# Substitutions in a minibinder against a Neisseria phage-associated protein

The surface that the binder covered on its target, a phage-associated protein from Neisseria (possibly one domain of it), was built from short helical stretches and loops. It mixed aromatic side chains with charged and polar ones. The binder was a helical protein of 76 residues.

Target sequence: MKTYKISPNYLRFFLDISTIYEAYGYEGCDSEYTELCSLNFANRNSVRRWVNEYLRPLFQEYSSARQLRIKESFRYGLNFWPDETLRRCADDWLDGTNATPVRQRCQEIWNDLFDGEYSGITDAAAYETIETESNDPFNNWNGKKPVG

Starting binder: PTLDEIMDAMPLQELQESLQDHAIVYFKDRDEEKREHARILIAYMKRKKGYSDEELLAVLKRRIRIPEEVRALVRQ

Modelled complex:
């Protein structure tokens, strides 16, 4: 049985779109994403549009190994993480005026991204939470001296 | 091993993914260690992999916004 290596950071790194608060002023967005930045996540179709036009292309550009870690971290989080952990990962996707619960929003993103694939888990023992991302060079560095 | 030796051994795609993680998402954490890691990665890519400013910005443009401090580091 393969162990899925997961972390909230794999989900956070993927879902973070960081410019959403600045969209209200029409500043801070690259021209490529200007129209998306004007959308309000109170509108469910706006979430679907961000997934289709931004998030799915981003996902598809990751390595296969990174895609698997993102997807299974997302699945595990939907099933087992507290709402506070999901909020840390997906806060940019919330609209405070709508008060959509973060777990509901995450499920909506999953459904849009993976075409409604079942998100449940039958074998929680197959999952291993790791503290470090496999491609972080600083994990293997003793930290005593920057080279330059 | 030195940090350069560790990074020299990494596949390029993994270096690019690490650059995105540190320069965009971790950089926002306002942690001085995370900022230093982003600086080290940017400098490494320019010096050892020969990336131009434009090539580095292209790697980072998979994100909607590149923090202004990161844009400045790429250009220095």

All structures and binding outcomes here were computed, with no affinity measurements behind them. Each variant was made from the best design so far, the working design, and replaced it only if it ranked higher. Residues belong to the binder unless marked as the target's.

## 1. Ile24, His37 and Ile66

With p.Ile24Phe/p.His37Arg/p.Ile66Gly, the binder was predicted to rank above the starting design, and it became the working design. In helix 2, Ile24 had made no lasting contact, whereas the larger Phe24 rested against target Phe13 and Asp16. Arg37 in helix 3 lay against target Phe138, as histidine had, and loop position 66 stayed unengaged. The new aromatic packing plausibly helped, but no substitution was tested alone.

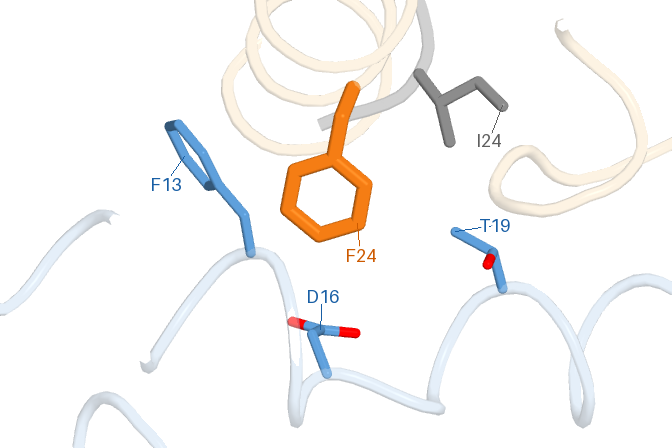
Close-up of p.Ile24Phe with target Phe13, Asp16 and Thr19, showing the old side chain in gray, the new one in orange and target residues in blue. Each close-up shows one of several predicted models, with close polar atoms joined by dashes; only those that persist from model to model count as bonds in the text.

## 2. Met10, Glu14 and Glu33

When p.Met10Tyr/p.Glu14Ser/p.Glu33Tyr was introduced, predicted binding declined sharply, and the binder could not be placed reliably. Met10, in a loop, had covered target Pro137, Glu14 had hydrogen-bonded to target Asn135, and Glu33 had no regular partner. A rigid tyrosine may have fitted poorly where flexible methionine sat, though the other substitutions could also be responsible.

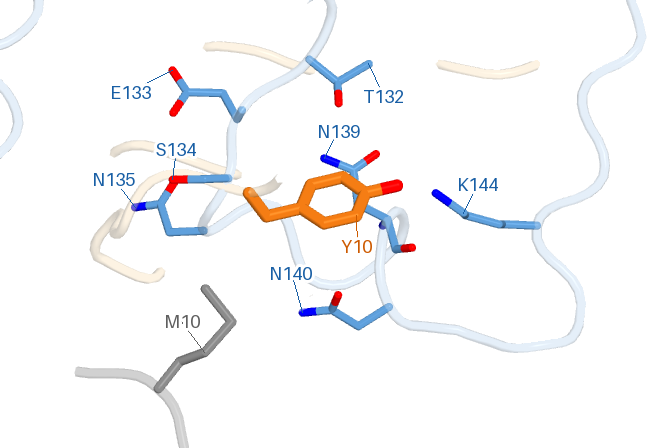
p.Met10Tyr, overlaid on the earlier pose, near target Glu133, Asn135 and Asn140.

## 3. Met7, Gln20 and Phe27

Compared with the working design, p.Met7Phe/p.Gln20Glu/p.Phe27Ile was predicted to enhance affinity, and all three were carried forward. In helix 1, Met7 had reached only target Pro137, while Phe7 also met target Phe138. In helix 2, Gln20 had grazed target Tyr62, whereas Glu20 packed against it and formed a hydrogen bond. Ile27 just brushed target Thr19, and Glu14 lost target Asn135. Ring packing and a carboxylate suited to a tyrosine hydroxyl may both have contributed.

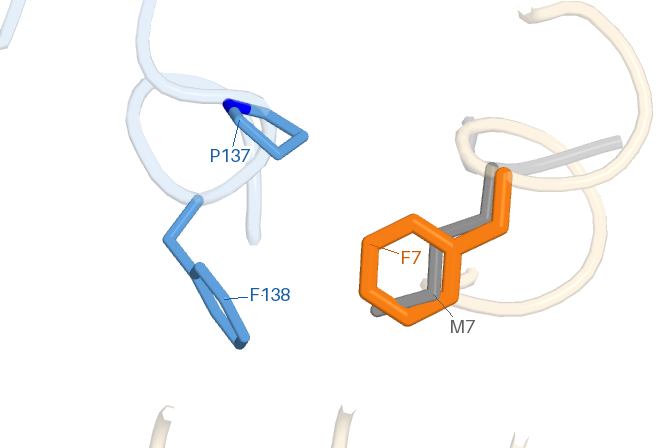
p.Met7Phe with target Pro137 and Phe138.

## 4. Leu3

Introducing p.Leu3Trp gave looser predicted binding. Leu3 in helix 1 had nestled against target Phe138, Trp141 and Pro146, and tryptophan lost the phenylalanine. The binder shifted, taking Ile6 and Phe7 off target Pro137 and bringing Asp21 near the like-charged target Asp136. The indole was probably too bulky for this spot.

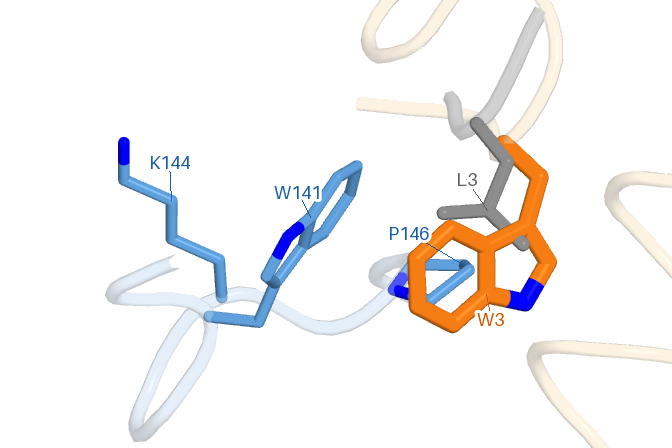
p.Leu3Trp, with the old binder overlaid on the new pose, beside target Trp141, Lys144 and Pro146.

## 5. Leu3, Phe24 and Arg37

With p.Leu3Met/p.Phe24Ile/p.Arg37Ile, the binder ranked far below the working design in predicted binding, and no dependable pose emerged. The variant altered Leu3's hydrophobic contact, removed the ring lying on target Phe13, Asp16 and Thr19, and gave up the salt bridge that Arg37 by then made with target Asp136. These costs could not be separated.

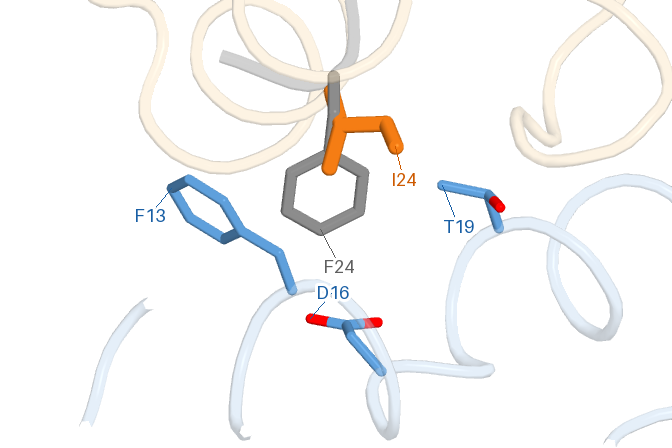
p.Phe24Ile, overlaid on the earlier pose, with target Phe13, Asp16 and Thr19.

## 6. His22, Phe24 and Val25

When p.His22Leu/p.Phe24Leu/p.Val25Gln was introduced into helix 2, computed binding declined. Leu22 still lay against target Phe138 but could not make histidine's hydrogen bond to target Asp136. Leu24 only skimmed target Phe13 and Thr19, where phenylalanine had packed, while Gln25 kept valine's contact with target Phe13. The lost hydrogen bond and thinner packing were plausible causes.

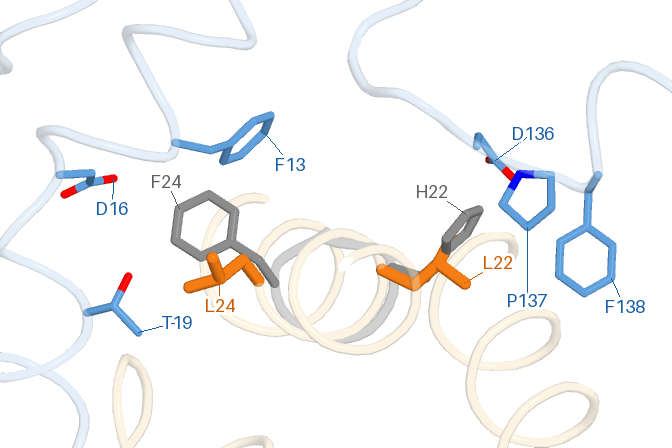
p.His22Leu/p.Phe24Leu with target Phe13, Thr19, Asp136 and Phe138.

## 7. Met10, Arg63 and Arg65

Relative to the working design, p.Met10Val/p.Arg63Ile/p.Arg65Asn was predicted to reduce affinity. Val10 retained target Pro137. Arg63 in helix 4 had hydrogen-bonded to the backbone of target Phe13 and lain along target Leu58, but isoleucine only grazed target Thr19. In the next loop, Asn65 lost arginine's packing on target Ile20 and Tyr33 and its salt bridge to target Glu32. The binder moved, perhaps because both shorter side chains lacked arginine's reach and charge.

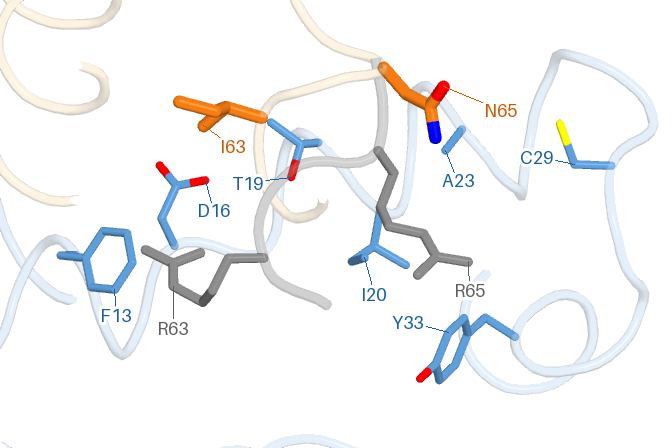
p.Arg63Ile/p.Arg65Asn with target Phe13, Thr19, Ile20 and Tyr33.

## 8. Glu20, Asp21 and Arg37

Introducing p.Glu20Val/p.Asp21Val/p.Arg37Val led to much looser predicted binding, with no trustworthy placement. Glu20 had hydrogen-bonded to target Tyr62, Asp21 had paired with target Arg66, and Arg37 with target Asp136. Valine's side chain can form none of these bonds, so their combined loss was a likely cause.

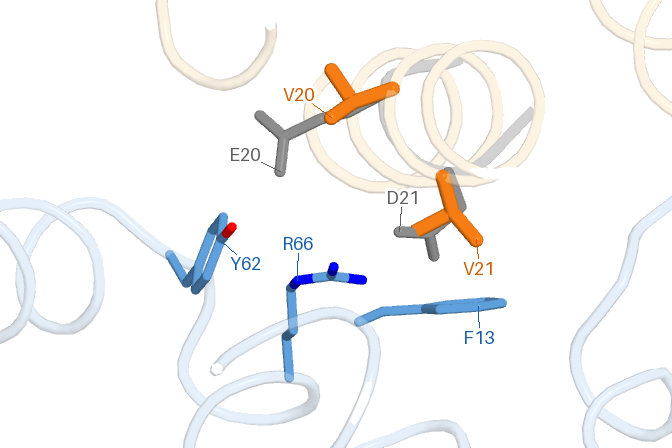
p.Glu20Val/p.Asp21Val, overlaid on the earlier pose, with target Phe13, Tyr62 and Arg66.

## 9. Glu36

With p.Glu36Leu, the binder was predicted to rank far below the working design, and its position became uncertain. Glu36 in helix 3 had no persistent partner on the target, so the contacts did not explain this result.

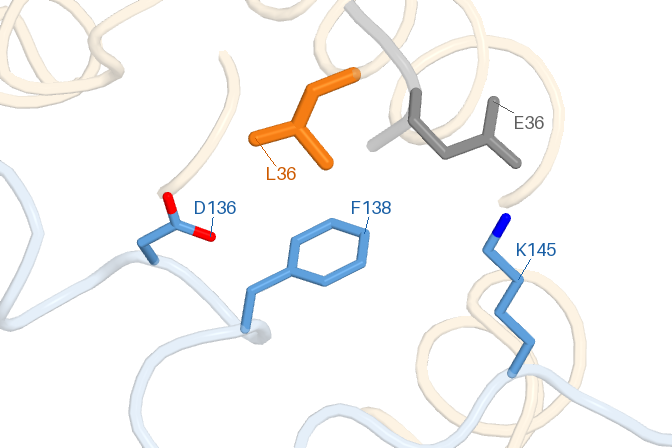
p.Glu36Leu, overlaid on the earlier pose, near target Asp136, Phe138 and Lys145.

## 10. Glu17, Ser18 and Glu36

When p.Glu17Arg/p.Ser18Val/p.Glu36Asp was introduced, modelled binding fell steeply and no credible pose remained. Glu17 in helix 2 had hydrogen-bonded to the side chain and backbone of target Ser63 while lying against target Tyr62 and Arg66. Arginine there may have been repelled by target Arg66. However, Ser18 had touched target Pro137, and position 36 had already proved sensitive, so the cause stayed open.

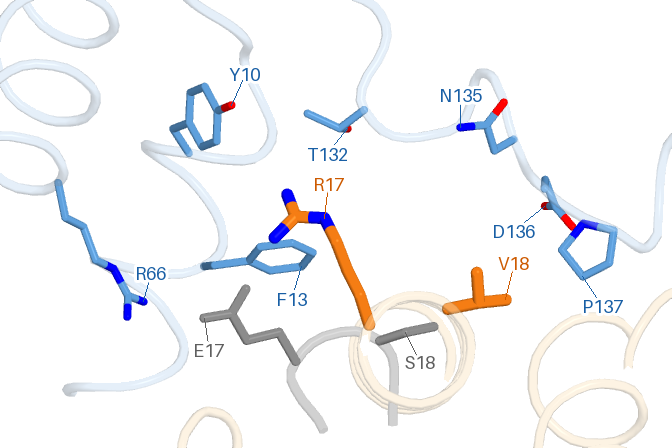
p.Glu17Arg/p.Ser18Val with target Phe13, Arg66, Asp136 and Pro137.

## 11. Arg63

Compared with the working design, p.Arg63Glu was predicted to reduce affinity greatly, leaving the binding mode unresolved. Arginine can donate hydrogen bonds to backbone carbonyls, probably its role at target Phe13, and its long chain had run along target Leu58. Glutamate is shorter and cannot donate in this way. Its charge may also have been unwelcome near target Asp16.

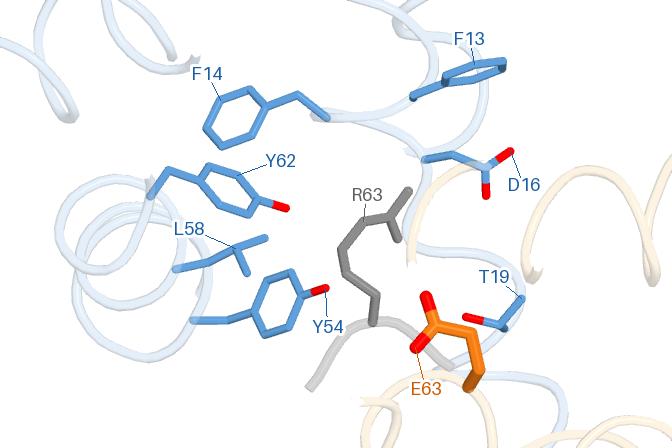
p.Arg63Glu, overlaid on the earlier pose, with target Phe13, Asp16, Thr19 and Leu58.

## 12. Glu20

Introducing p.Glu20Asp produced far looser predicted binding. Aspartate, one methylene shorter, formed a salt bridge with target Arg66 but gave up both the hydrogen bond and the packing with target Tyr62. Glu17 and Arg62 also lost contact with that tyrosine. The same charge was apparently not enough without the length to reach it.

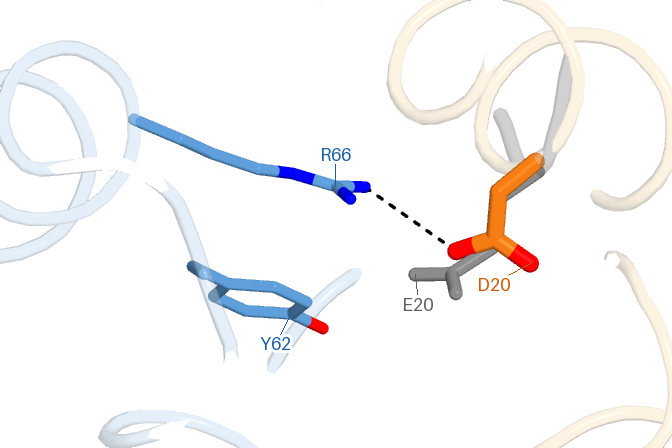
p.Glu20Asp with target Tyr62 and Arg66.

## 13. Gln13, Glu17 and Arg63

With p.Gln13Leu/p.Glu17Met/p.Arg63Lys, the binder fell far below the working design in predicted binding and had no well-defined pose. Leucine and methionine removed the polar groups that had bonded to the backbone of target Glu61 and to target Ser63, respectively. Lysine kept the charge at position 63 but lacked arginine's broad hydrogen-bonding head. Any of these may have mattered.

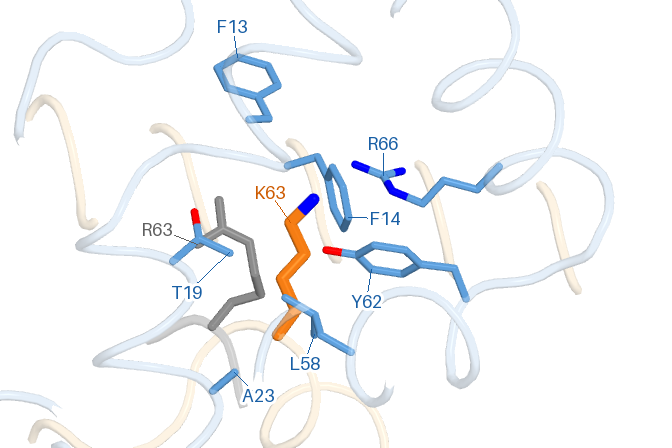
p.Arg63Lys with target Phe13, Thr19, Leu58 and Tyr62.

## 14. Glu20, Ile27 and Pro67

When p.Glu20Tyr/p.Ile27Leu/p.Pro67Met was introduced, predicted binding dropped heavily. Tyr20 found no stable partner in place of glutamate's bond to target Tyr62, and Leu27 lost a light touch on target Thr19. Phe24's packing and Arg63's backbone hydrogen bond with that threonine also disappeared. Met67, in a loop, gained contact with target Glu27, which apparently could not compensate.

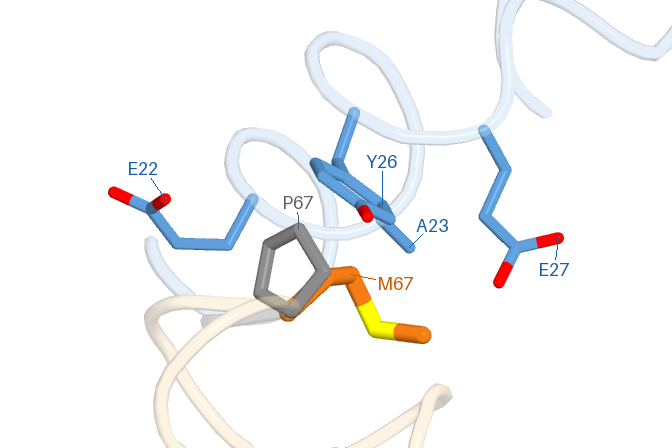
p.Pro67Met, with the old binder overlaid on the new pose, near target Tyr26 and Glu27.

## 15. Gln13

Relative to the working design, p.Gln13Tyr was expected to reduce affinity. Tyrosine still lay against target Ser63 but lost glutamine's hydrogen bond to the backbone of target Glu61. Arg62's salt bridge to that glutamate went too, as did Glu17's packing on target Tyr62. A slender amide seemed to suit this polar edge better than a ring.

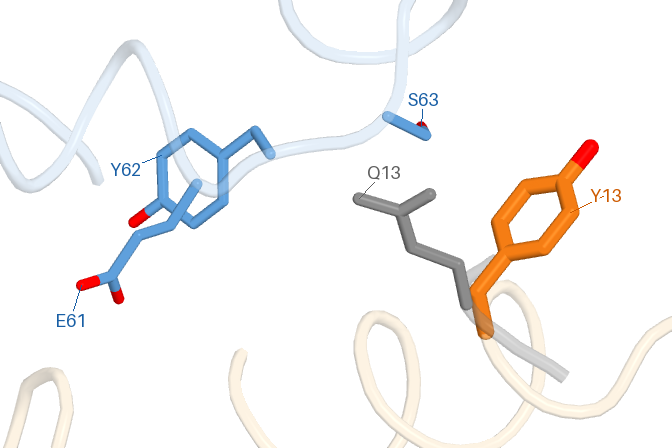
p.Gln13Tyr with target Glu61, Tyr62 and Ser63.

## 16. Glu20

Introducing p.Glu20Arg gave much looser computed binding and no reliable complex. It removed the carboxylate bonded to target Tyr62 and put a positive charge near target Arg66. Together with the aspartate result, this suggested that both length and charge mattered here.

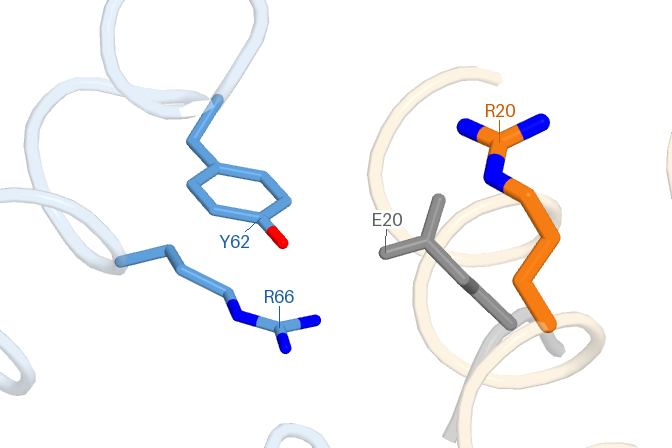
p.Glu20Arg with target Tyr62 and Arg66.

## 17. Val25

With p.Val25Gln, the binder was predicted to rank above the working design, and it took over that role. Glutamine rested on target Phe13 as valine had. Elsewhere, Asp29 paired with target Arg12 and Leu41 met target Phe138, but both contacts had also appeared in variant 14, so they were at best a partial explanation. Glutamine's greater helix propensity may have helped. The result also pointed to positions 22 and 24 as the source of variant 6's decline.

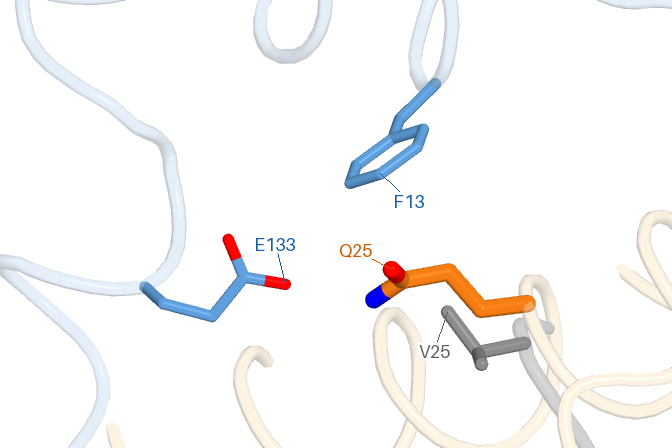
p.Val25Gln with target Phe13 and Glu133.

## 18. Ile64

When p.Ile64Leu was introduced, predicted binding improved, and the substitution was kept. In the loop after helix 4, isoleucine had only brushed target Thr19, whereas leucine packed against it. Leucine branches farther from the backbone, which probably let the same hydrophobic bulk fit more closely.

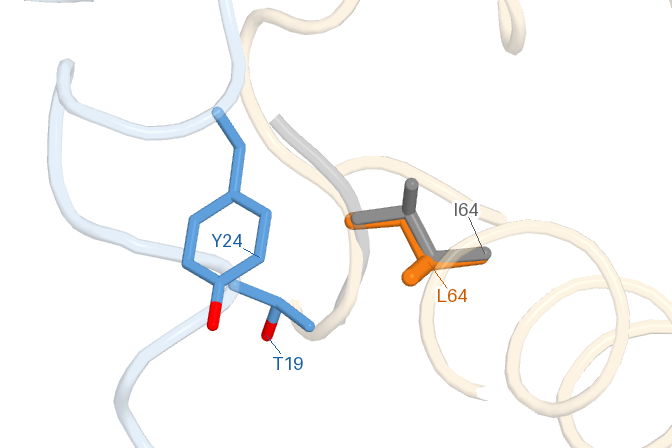
p.Ile64Leu with target Thr19 and Tyr24.

## The resulting design and what the predictions favor

The best design overall was variant 18, carrying p.Met7Phe/p.Gln20Glu/p.Ile24Phe/p.Val25Gln/p.Phe27Ile/p.His37Arg/p.Ile64Leu/p.Ile66Gly. It ranked far above the start in predicted binding, with a confidently modelled interface.

Final binder: PTLDEIFDAMPLQELQESLEDHAFQYIKDRDEEKRERARILIAYMKRKKGYSDEELLAVLKRRLRGPEEVRALVRQ

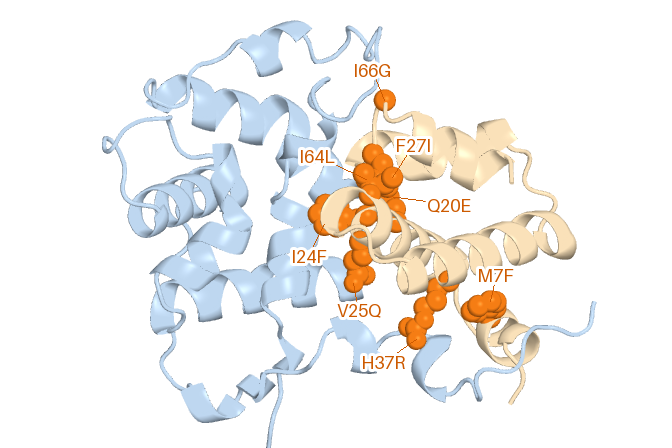
The whole final complex, with the target in pale blue, the binder in pale orange and side chains that differ from the start as orange spheres.

Over target Pro137, Phe138 and Trp141, the predictions favored hydrophobic side chains of fitting size: Leu3, Ile6, Phe7, Met10, Ile40 and Leu41. His22 and Arg37 bordered that patch and bonded to target Asp136.

Around target Glu61, Tyr62, Ser63 and Arg66, they favored polar and acidic groups: Gln13, Glu17, Asp21 and, most clearly, a full-length glutamate at position 20. Around target Phe13 and Thr19, they favored Phe24, Gln25, Leu64 and a long hydrogen-bond donor in Arg63, with Arg65 lying against target Ile20 and Tyr33. Support for residues changed only in groups was less direct, and Ile6, Ile40 and Leu41 were never varied.

The predictions argued against large rings at positions 3 and 13, shortening Glu20, reversing the charge of Glu20 or Arg63, and trading several polar bonds for hydrophobic side chains. They also favored leaving Glu36 in place, although it made no lasting contact with the target.